Student: What surface of the target, a CTP pyrophosphohydrolase from Budviciaceae, does this nanobody cover? Both chains are numbered sequentially, without an antibody scheme.

Target: MKVVDVVAAIIEETHHKNSRILIAQRDTQSDLSGYWEFPGGKIEPNETPQQALCRELYEELGIDNIQVTDHIATSEIQQPERIIRLQAWRVTAYRGIIQLRCHSHFLWLSPEEVENYPLAPADIPLLQAYRKSLQPQ

Starting nanobody: QLQLVESGGGLVQAGGSLRLSCTASGSAYQMGWFRQGPGKEREFVAVIRLSKDSTYYVDSVKGRFTISRDNAKNTLYLQMNSLKSEDTAVYYCAAVTLTELKPEEYWGKGTRVTVSS

Computed backbone of the complex, before any changes:
């Protein structure tokens, strides 16, 4: 069974106590279009997760100077031919204006508001882990 | 393993209505409908999160389709009104279960809907 390592960015919009995070809607020409997701993509050979995330966010959203701070959680979903391991990383800053290059829409939402959107299955537990990370320790 | 069985598809004229059903063998975190039109990839149609009864629809079906459930029958419904030829597709019931960081996705075999002009 092949394992595919993938990164996703939970991008925080602001310095406010109730920060909003970015979700993006899968393009209409892709399989399972209409699901929302945290943007990201496959880790290429010899890339760190942080390097992959910076490359993917530039390619997909046109943003750079990404400040990646911490790993939030890794979700696994088994597909017929492979296992997808999706790593969620916190992104606290970036440079540029978001330009959708692979997605049909994006939204800045509170974590509570994101619960009302159809996230791709692998992203669902990542949102839950993110919400837990915001609680006092 | 969760099993999903769809029914209710058929041939209908534009402007007509159909109700799709999906019977599940157990509970899930969320259930929904996807569709695959001729020569296209599968696309999201509607979802209901079972714990909150919250719903979400793709824009192209808002106001025309209604997703609902009957917990006693463990059945999900999609009421499709004002059908258009572009709604022609195989409709799939899908469910997601959560076990911490290992979500699982289950699919029915699909039910065909043909909308004639």
């Amino acid at each position: 069974m092949k394992v595919v390592d993938v990164v996703a960015a939970i991008i925080e919009e602001t310095h406010h106590k109730n920060s909003r995070i970015l979700i993006a809607q899968r393009d209409t020409q892709s399989d399972l279009s209409g699901y929302w997701e945290f943007p990201g993509g496959k880790i290429e050979p010899n890339e760190t997760p942080q390097q992959a995330l910076c490359r993917e966010l530039y390619e997909e959203l046109g943003i750079d100077n990404i400040q990646v701070t911490d790993h939030i959680a890794t979700s696994e979903i088994q597909q017929p031919e492979r296992i997808i391991r999706l790593q969620a990383w916190r992104v606290t800053a970036y440079r540029g204006i978001i330009q959708l290059r692979c997605h049909s829409h994006f939204l800045w939402l509170s974590p509570e508001e994101v619960e009302n959107y159809p996230l791709a299955p692998a992203d669902i537990p990542l949102l839950q882990a993110y919400r837990k990370s915001l609680q006092p320790q | 393993q969760l099993q999903l069985v769809e029914s209710g598809g058929g041939l209908v004229q534009a402007g007509g209505s159909l109700r799709l059903s999906c019977t599940a063998s157990g509970s899930a975190y969320q259930m929904g409908w996807f569709r695959q039109g001729p020569g296209k990839e599968r696309e999201f149609v509607a979802v209901i999160r079972l714990s909150k009864d919250s719903t979400y629809y793709v824009d192209s079906v808002k106001g025309r389709f209604t997703i609902s459930r009957d917990n006693a029958k463990n059945t999900l419904y999609l009421q499709m009104n004002s059908l258009k030829s572009e709604d022609t597709a195989v409709y799939y019931c899908a469910a997601v279960t959560l076990t911490e960081l290992k979500p699982e996705e289950y699919w029915g075999k699909g039910t065909r809907v043909t909308v004639s002009s």

Tutor: It covers target Ser30 to Trp36, the strand around Glu76, and a proline-rich stretch from Glu115 to Pro125. All structures and outcomes here come from computation, not from an assay.

Student: Binder Tyr56, by CDR2, hydrogen-bonds to target Trp36 and rests against Tyr117 and Pro118, while Leu98 in CDR3 meets target Ile124. What about tyrosine 56 to arginine with leucine 98 to isoleucine?

Tutor: Predicted binding is greatly reduced. No reliable pose emerges, so blaming the lost aromatic ring is only an inference.

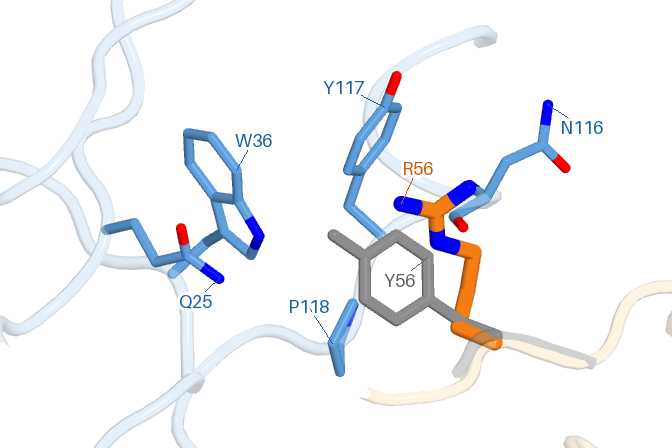
Tyrosine 56 to arginine, with the old side chain gray, the new one orange, and target residues including Trp36, Tyr117 and Pro118 blue. These views use one predicted model apiece and draw its polar contacts as dashes; only those that persist from model to model count as bonds in the text.

Student: Binder Ser54 only grazes target Asn116. How about serine 54 to lysine with leucine 98 to phenylalanine, beside target Ile124?

Tutor: That is expected to hurt badly. The nanobody cannot be placed with confidence. Phenylalanine may be too bulky, but either mutation could be responsible.

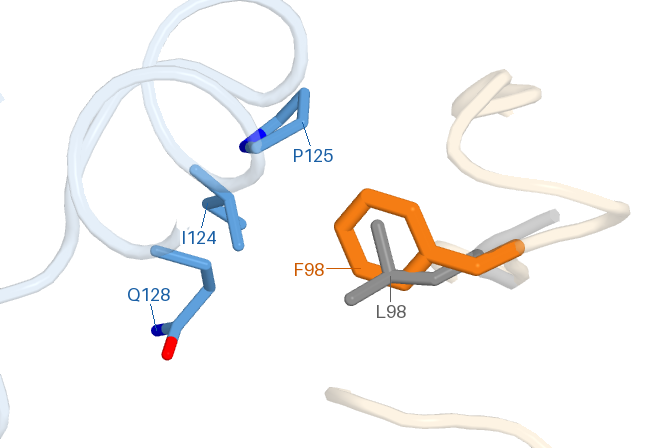
Leucine 98 to phenylalanine, near target Ile124, Pro125 and Gln128.

Student: And tyrosine 56 to tryptophan with lysine 102 to histidine? That CDR3 lysine lies against target Glu76.

Tutor: Predicted binding is essentially unchanged, so the starting sequence remains the working design. His102 still meets Glu76. Trp56 keeps target Tyr117 and Pro118 and trades the Trp36 hydrogen bond for one to the Asn116 backbone, suggesting that another aromatic ring can serve.

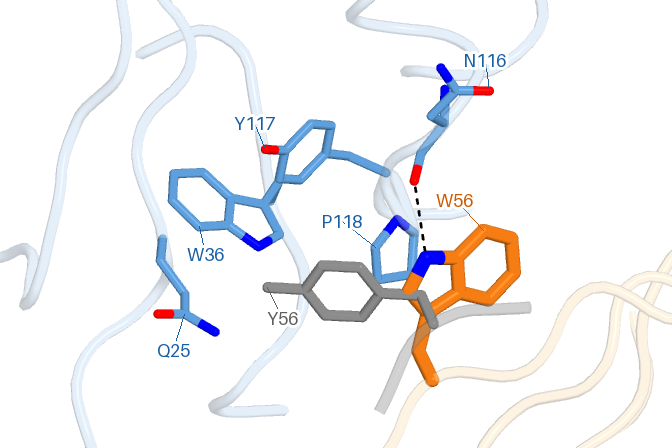
Tyrosine 56 to tryptophan, with target Trp36, Asn116, Tyr117 and Pro118.

Student: What about lysine 102 to valine with glutamate 105 to isoleucine? The originals touch target Glu76 and Pro121, respectively.

Tutor: This variant is expected to reduce affinity sharply. Ile105 retains Pro121, but Val102 has no lasting partner. Binder Phe44 and Arg49 gain packing, while Glu41 and Arg42 lose contacts at target Ser30 and Asp31, so the nanobody may have shifted.

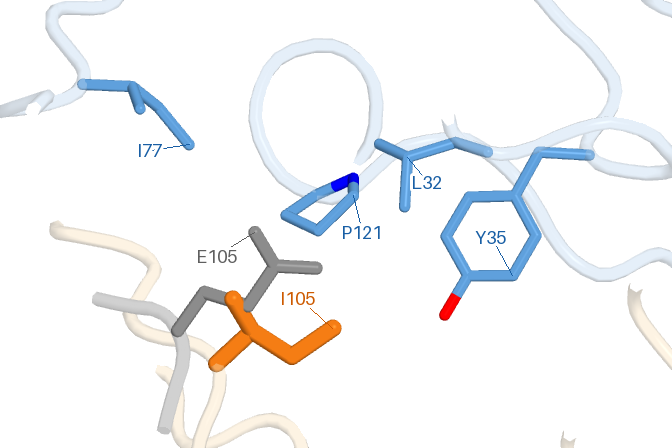
Glutamate 105 to isoleucine, near target Tyr35 and Pro121.

Student: Back at target Trp36 and Ile124, what of tyrosine 56 to asparagine with leucine 98 to isoleucine?

Tutor: Predicted binding is much weaker, with no trustworthy pose to inspect. Asparagine is plausibly too small to replace the ring, though the pairing leaves the cause open.

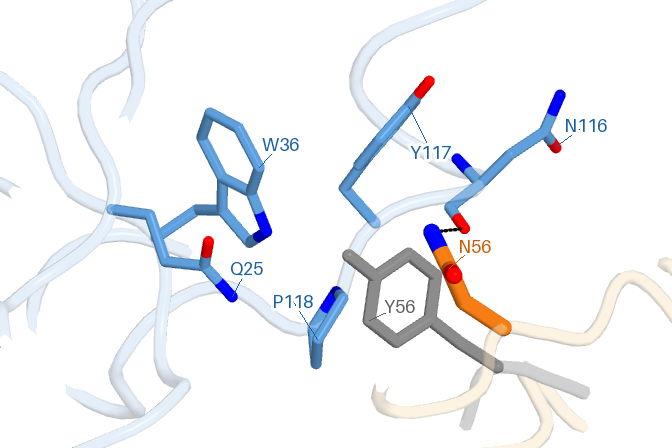
Tyrosine 56 to asparagine, beside target Trp36, Tyr117 and Pro118.

Student: Binder Glu100 just brushes target Pro125. How does glutamate 100 to tryptophan fare with tyrosine 56 to glutamine?

Tutor: The pair is predicted to impair binding severely, and the arrangement is again uncertain. Glutamine can hydrogen-bond, but lacks the flat face that probably suits target Pro118.

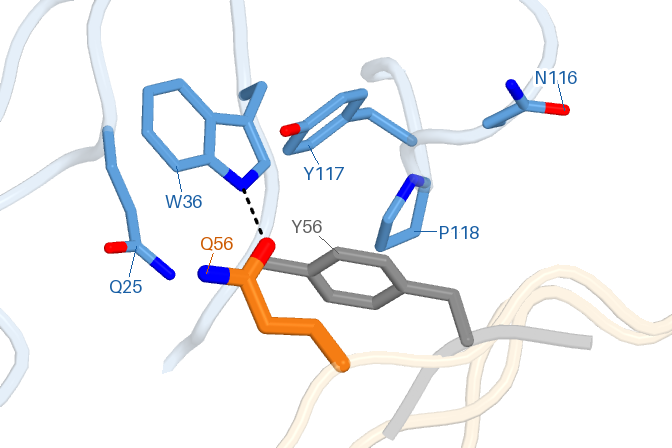
Tyrosine 56 to glutamine, with target Trp36, Tyr117 and Pro118.

Student: Binder Gln30, by CDR1, skims target Leu119 and Ile124, and binder Pro103 sits against target Pro121 and Pro125. What about glutamine 30 to arginine with proline 103 to alanine?

Tutor: Predicted binding is greatly improved, and both mutations enter the working design. Arg30 lies along target Pro118 and hydrogen-bonds to Tyr35 and the Leu119 backbone. Ala103 keeps Pro121 and forms a backbone hydrogen bond with target Glu76. Arginine offers reach and hydrogen-bond donors, while alanine supplies the backbone NH that proline lacks. Either or both could explain the gain.

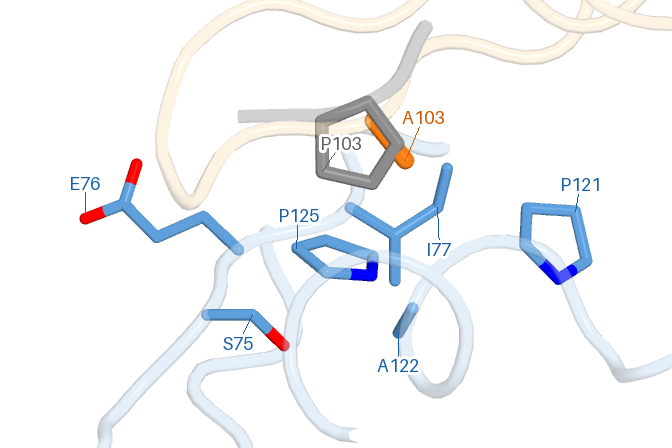
Proline 103 to alanine, near target Glu76, Pro121 and Pro125.

Student: From there, what about tyrosine 56 to valine, at target Trp36, with glutamate 104 to aspartate? Binder Glu104 hardly reaches target Gln78.

Tutor: Expected affinity falls steeply. Val56 still touches target Tyr117 and Pro118 but loses the Trp36 hydrogen bond, and Asp104 makes no stable contact. The bonds from binder Arg30 to target Tyr35 and binder Leu101 to target Glu76 also disappear. Hydrophobic contact alone at 56 may be insufficient.

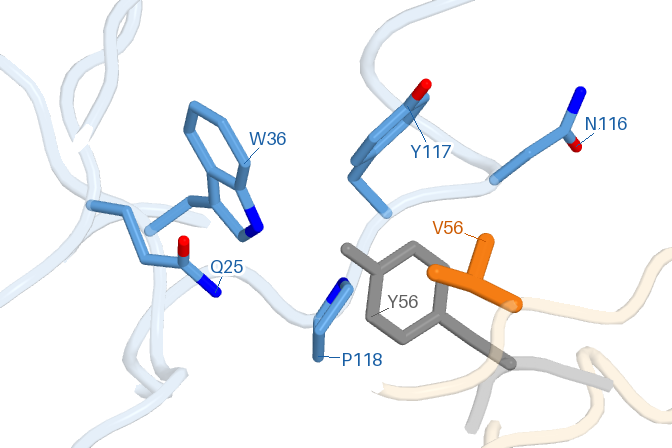
Tyrosine 56 to valine, beside target Trp36, Tyr117 and Pro118.

Student: In the working design, Glu105 hydrogen-bonds to target Tyr35 and touches Pro121, and Lys102 meets target Glu76. What follows from lysine 102 to leucine with glutamate 105 to methionine?

Tutor: Much weaker predicted binding. Both replacements preserve the packing, but Met105 lacks the Tyr35 hydrogen bond. That loss may matter, as may removing the charges.

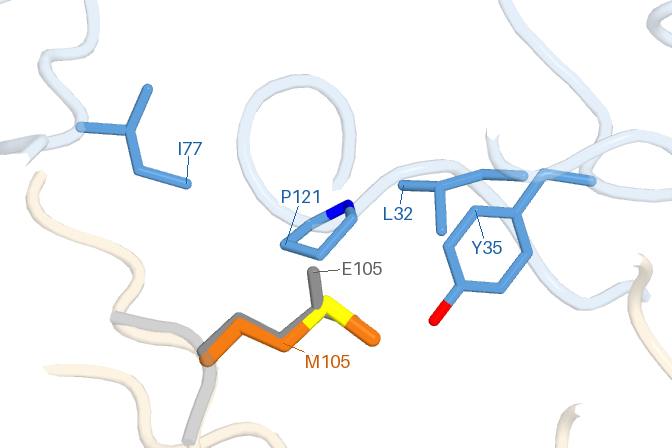
Glutamate 105 to methionine, with target Tyr35 and Pro121.

Student: Binder Arg49 makes a salt bridge with target Glu115, and binder Leu101 pairs backbones with target Glu76. What about arginine 49 to methionine with leucine 101 to threonine?

Tutor: They are expected to hurt considerably. Met49 settles against target Asn116 and Tyr117, while Thr101 only skims the strand. Binder Lys52 now touches Glu115, but apparently cannot make up for the lost salt bridge and backbone bond.

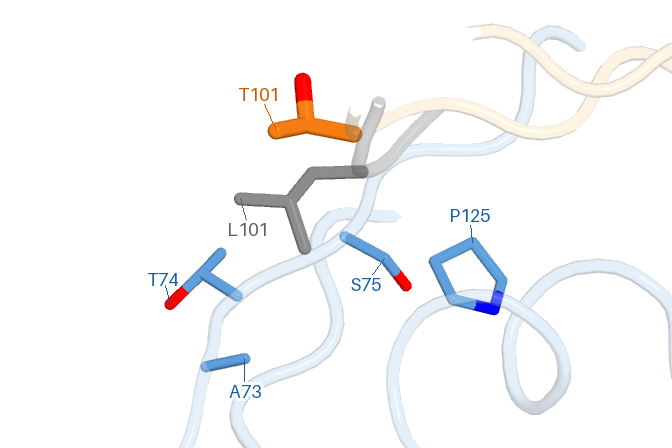
Leucine 101 to threonine, near target Thr74, Ser75 and Pro125.

Student: Binder Tyr29 leans on target Ile124. How about tyrosine 29 to asparagine with glutamate 105 to phenylalanine, at target Tyr35?

Tutor: Predicted binding is strongly reduced. Asn29 loses Ile124. Phe105 touches target Tyr35 and Pro121 without hydrogen-bonding, and binder Arg30 loses its bonds to Tyr35 and Leu119. Perhaps Glu105 helps organize this polar cluster, although Arg30 keeps those bonds in the methionine variant.

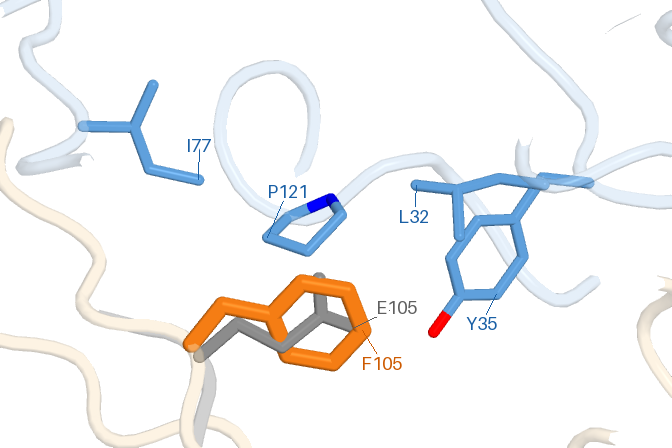
Glutamate 105 to phenylalanine, beside target Tyr35 and Pro121.

Student: What about arginine 30 to glutamine with arginine 49 to glycine? The former arginine engages target Tyr35, Pro118 and Leu119, the latter Glu115.

Tutor: This is predicted to impair binding heavily. Gln30 holds only the Leu119 backbone, Gly49 has no persistent contact, and binder Phe34 and Glu41 lose packing around target Ser30 to Leu32. Both arginines may contribute, but their shares cannot be separated.

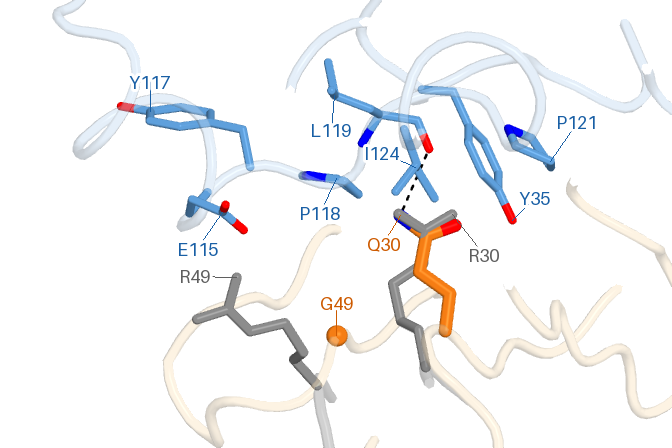
Arginine 30 to glutamine and arginine 49 to glycine, with target Tyr35, Glu115, Pro118 and Leu119.

Student: And tyrosine 56 to serine with glutamate 104 to threonine, by target Trp36 and Gln78, respectively?

Tutor: Predicted binding is far weaker. Ser56 scarcely reaches target Asn116 and Pro118, Thr104 has no steady partner, and binder Arg30 loses its bond to target Tyr35. A hydroxyl without the ring presumably falls short of Trp36.

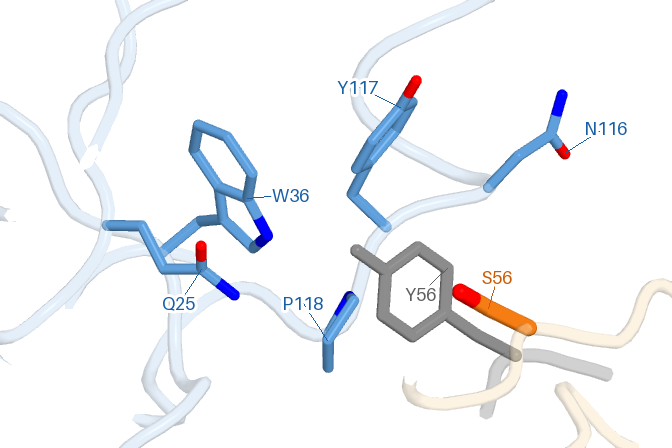
Tyrosine 56 to serine, near target Trp36, Asn116 and Pro118.

Student: Binder Leu98 still meets target Ile124, while Glu100 now has no consistent contact. What about leucine 98 to isoleucine with glutamate 100 to glycine?

Tutor: This variant is expected to enhance affinity and becomes the working design. Ile98 touches both Ile124 and Pro125 of the target, and Gly100 brushes Pro125. Isoleucine's branching may fit this nonpolar patch better, or glycine may relax the loop. It also suggests that the earlier losses with Ile98 owe more to replacing Tyr56.

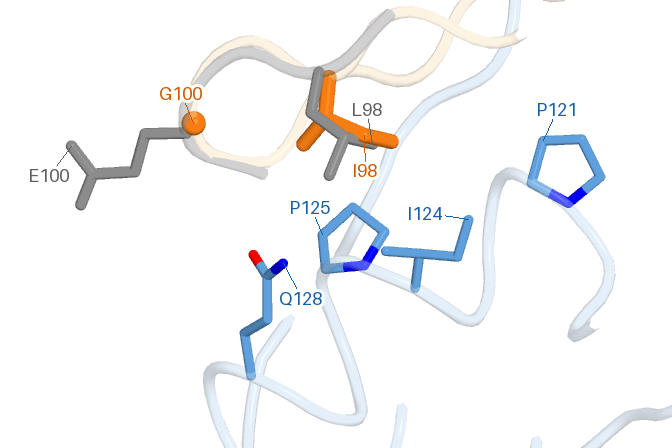
Leucine 98 to isoleucine and glutamate 100 to glycine, with target Ile124 and Pro125.

Student: Now binder Lys102 only grazes target Glu76, and Glu104 lacks a stable partner. What of lysine 102 to isoleucine with glutamate 104 to glycine?

Tutor: Predicted binding is about unchanged, so neither is kept. Ile102 skims Glu76, Gly104 skims target Ile77, and binder Ala103 gains contact with Ile77. Both mutated positions seem peripheral here.

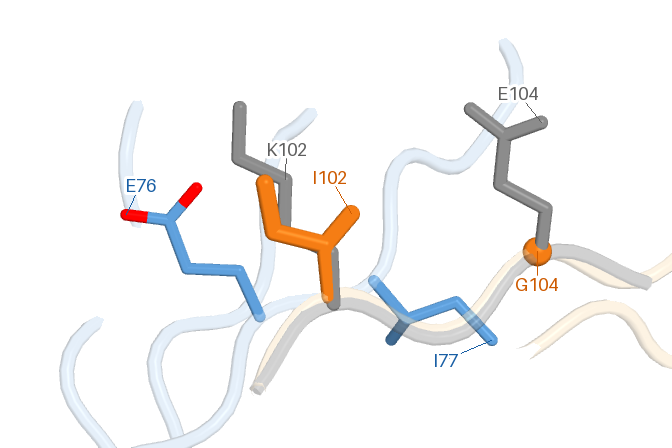
Lysine 102 to isoleucine and glutamate 104 to glycine, beside target Glu76 and Ile77.

Student: Which design is best overall?

Tutor: The one combining glutamine 30 to arginine, leucine 98 to isoleucine, glutamate 100 to glycine and proline 103 to alanine. Its predicted binding is much stronger than at the start, with a confidently modelled interface.

Final nanobody: QLQLVESGGGLVQAGGSLRLSCTASGSAYRMGWFRQGPGKEREFVAVIRLSKDSTYYVDSVKGRFTISRDNAKNTLYLQMNSLKSEDTAVYYCAAVTITGLKAEEYWGKGTRVTVSS

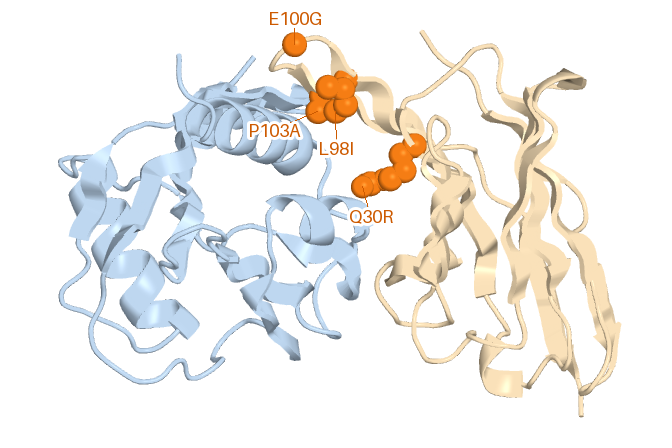
The whole final complex, with the target pale blue, the binder pale orange and the changed side chains as orange spheres.

Student: So what does this target want from a binder?

Tutor: The predictions favor an aromatic ring at binder position 56 against target Tyr117 and Pro118, Arg30 and Glu105 hydrogen-bonding to target Tyr35, and Arg49 opposite target Glu115. Binder Tyr29, Val96 and Ile98 cover the nonpolar patch of target Pro121, Ile124 and Pro125, with glycine nearby at 100. Binder Leu101 and Ala103 bond to the target's Glu76 backbone. Framework residues Phe34, Arg42, Phe44 and Trp107 hold the region around target Leu32, though no variant tests them.

The predictions argue against nonaromatic residues at 56, hydrophobic ones at 105, and giving up either arginine, and they lean against proline at 103. Because the mutations all come in pairs, each single-position preference remains an inference.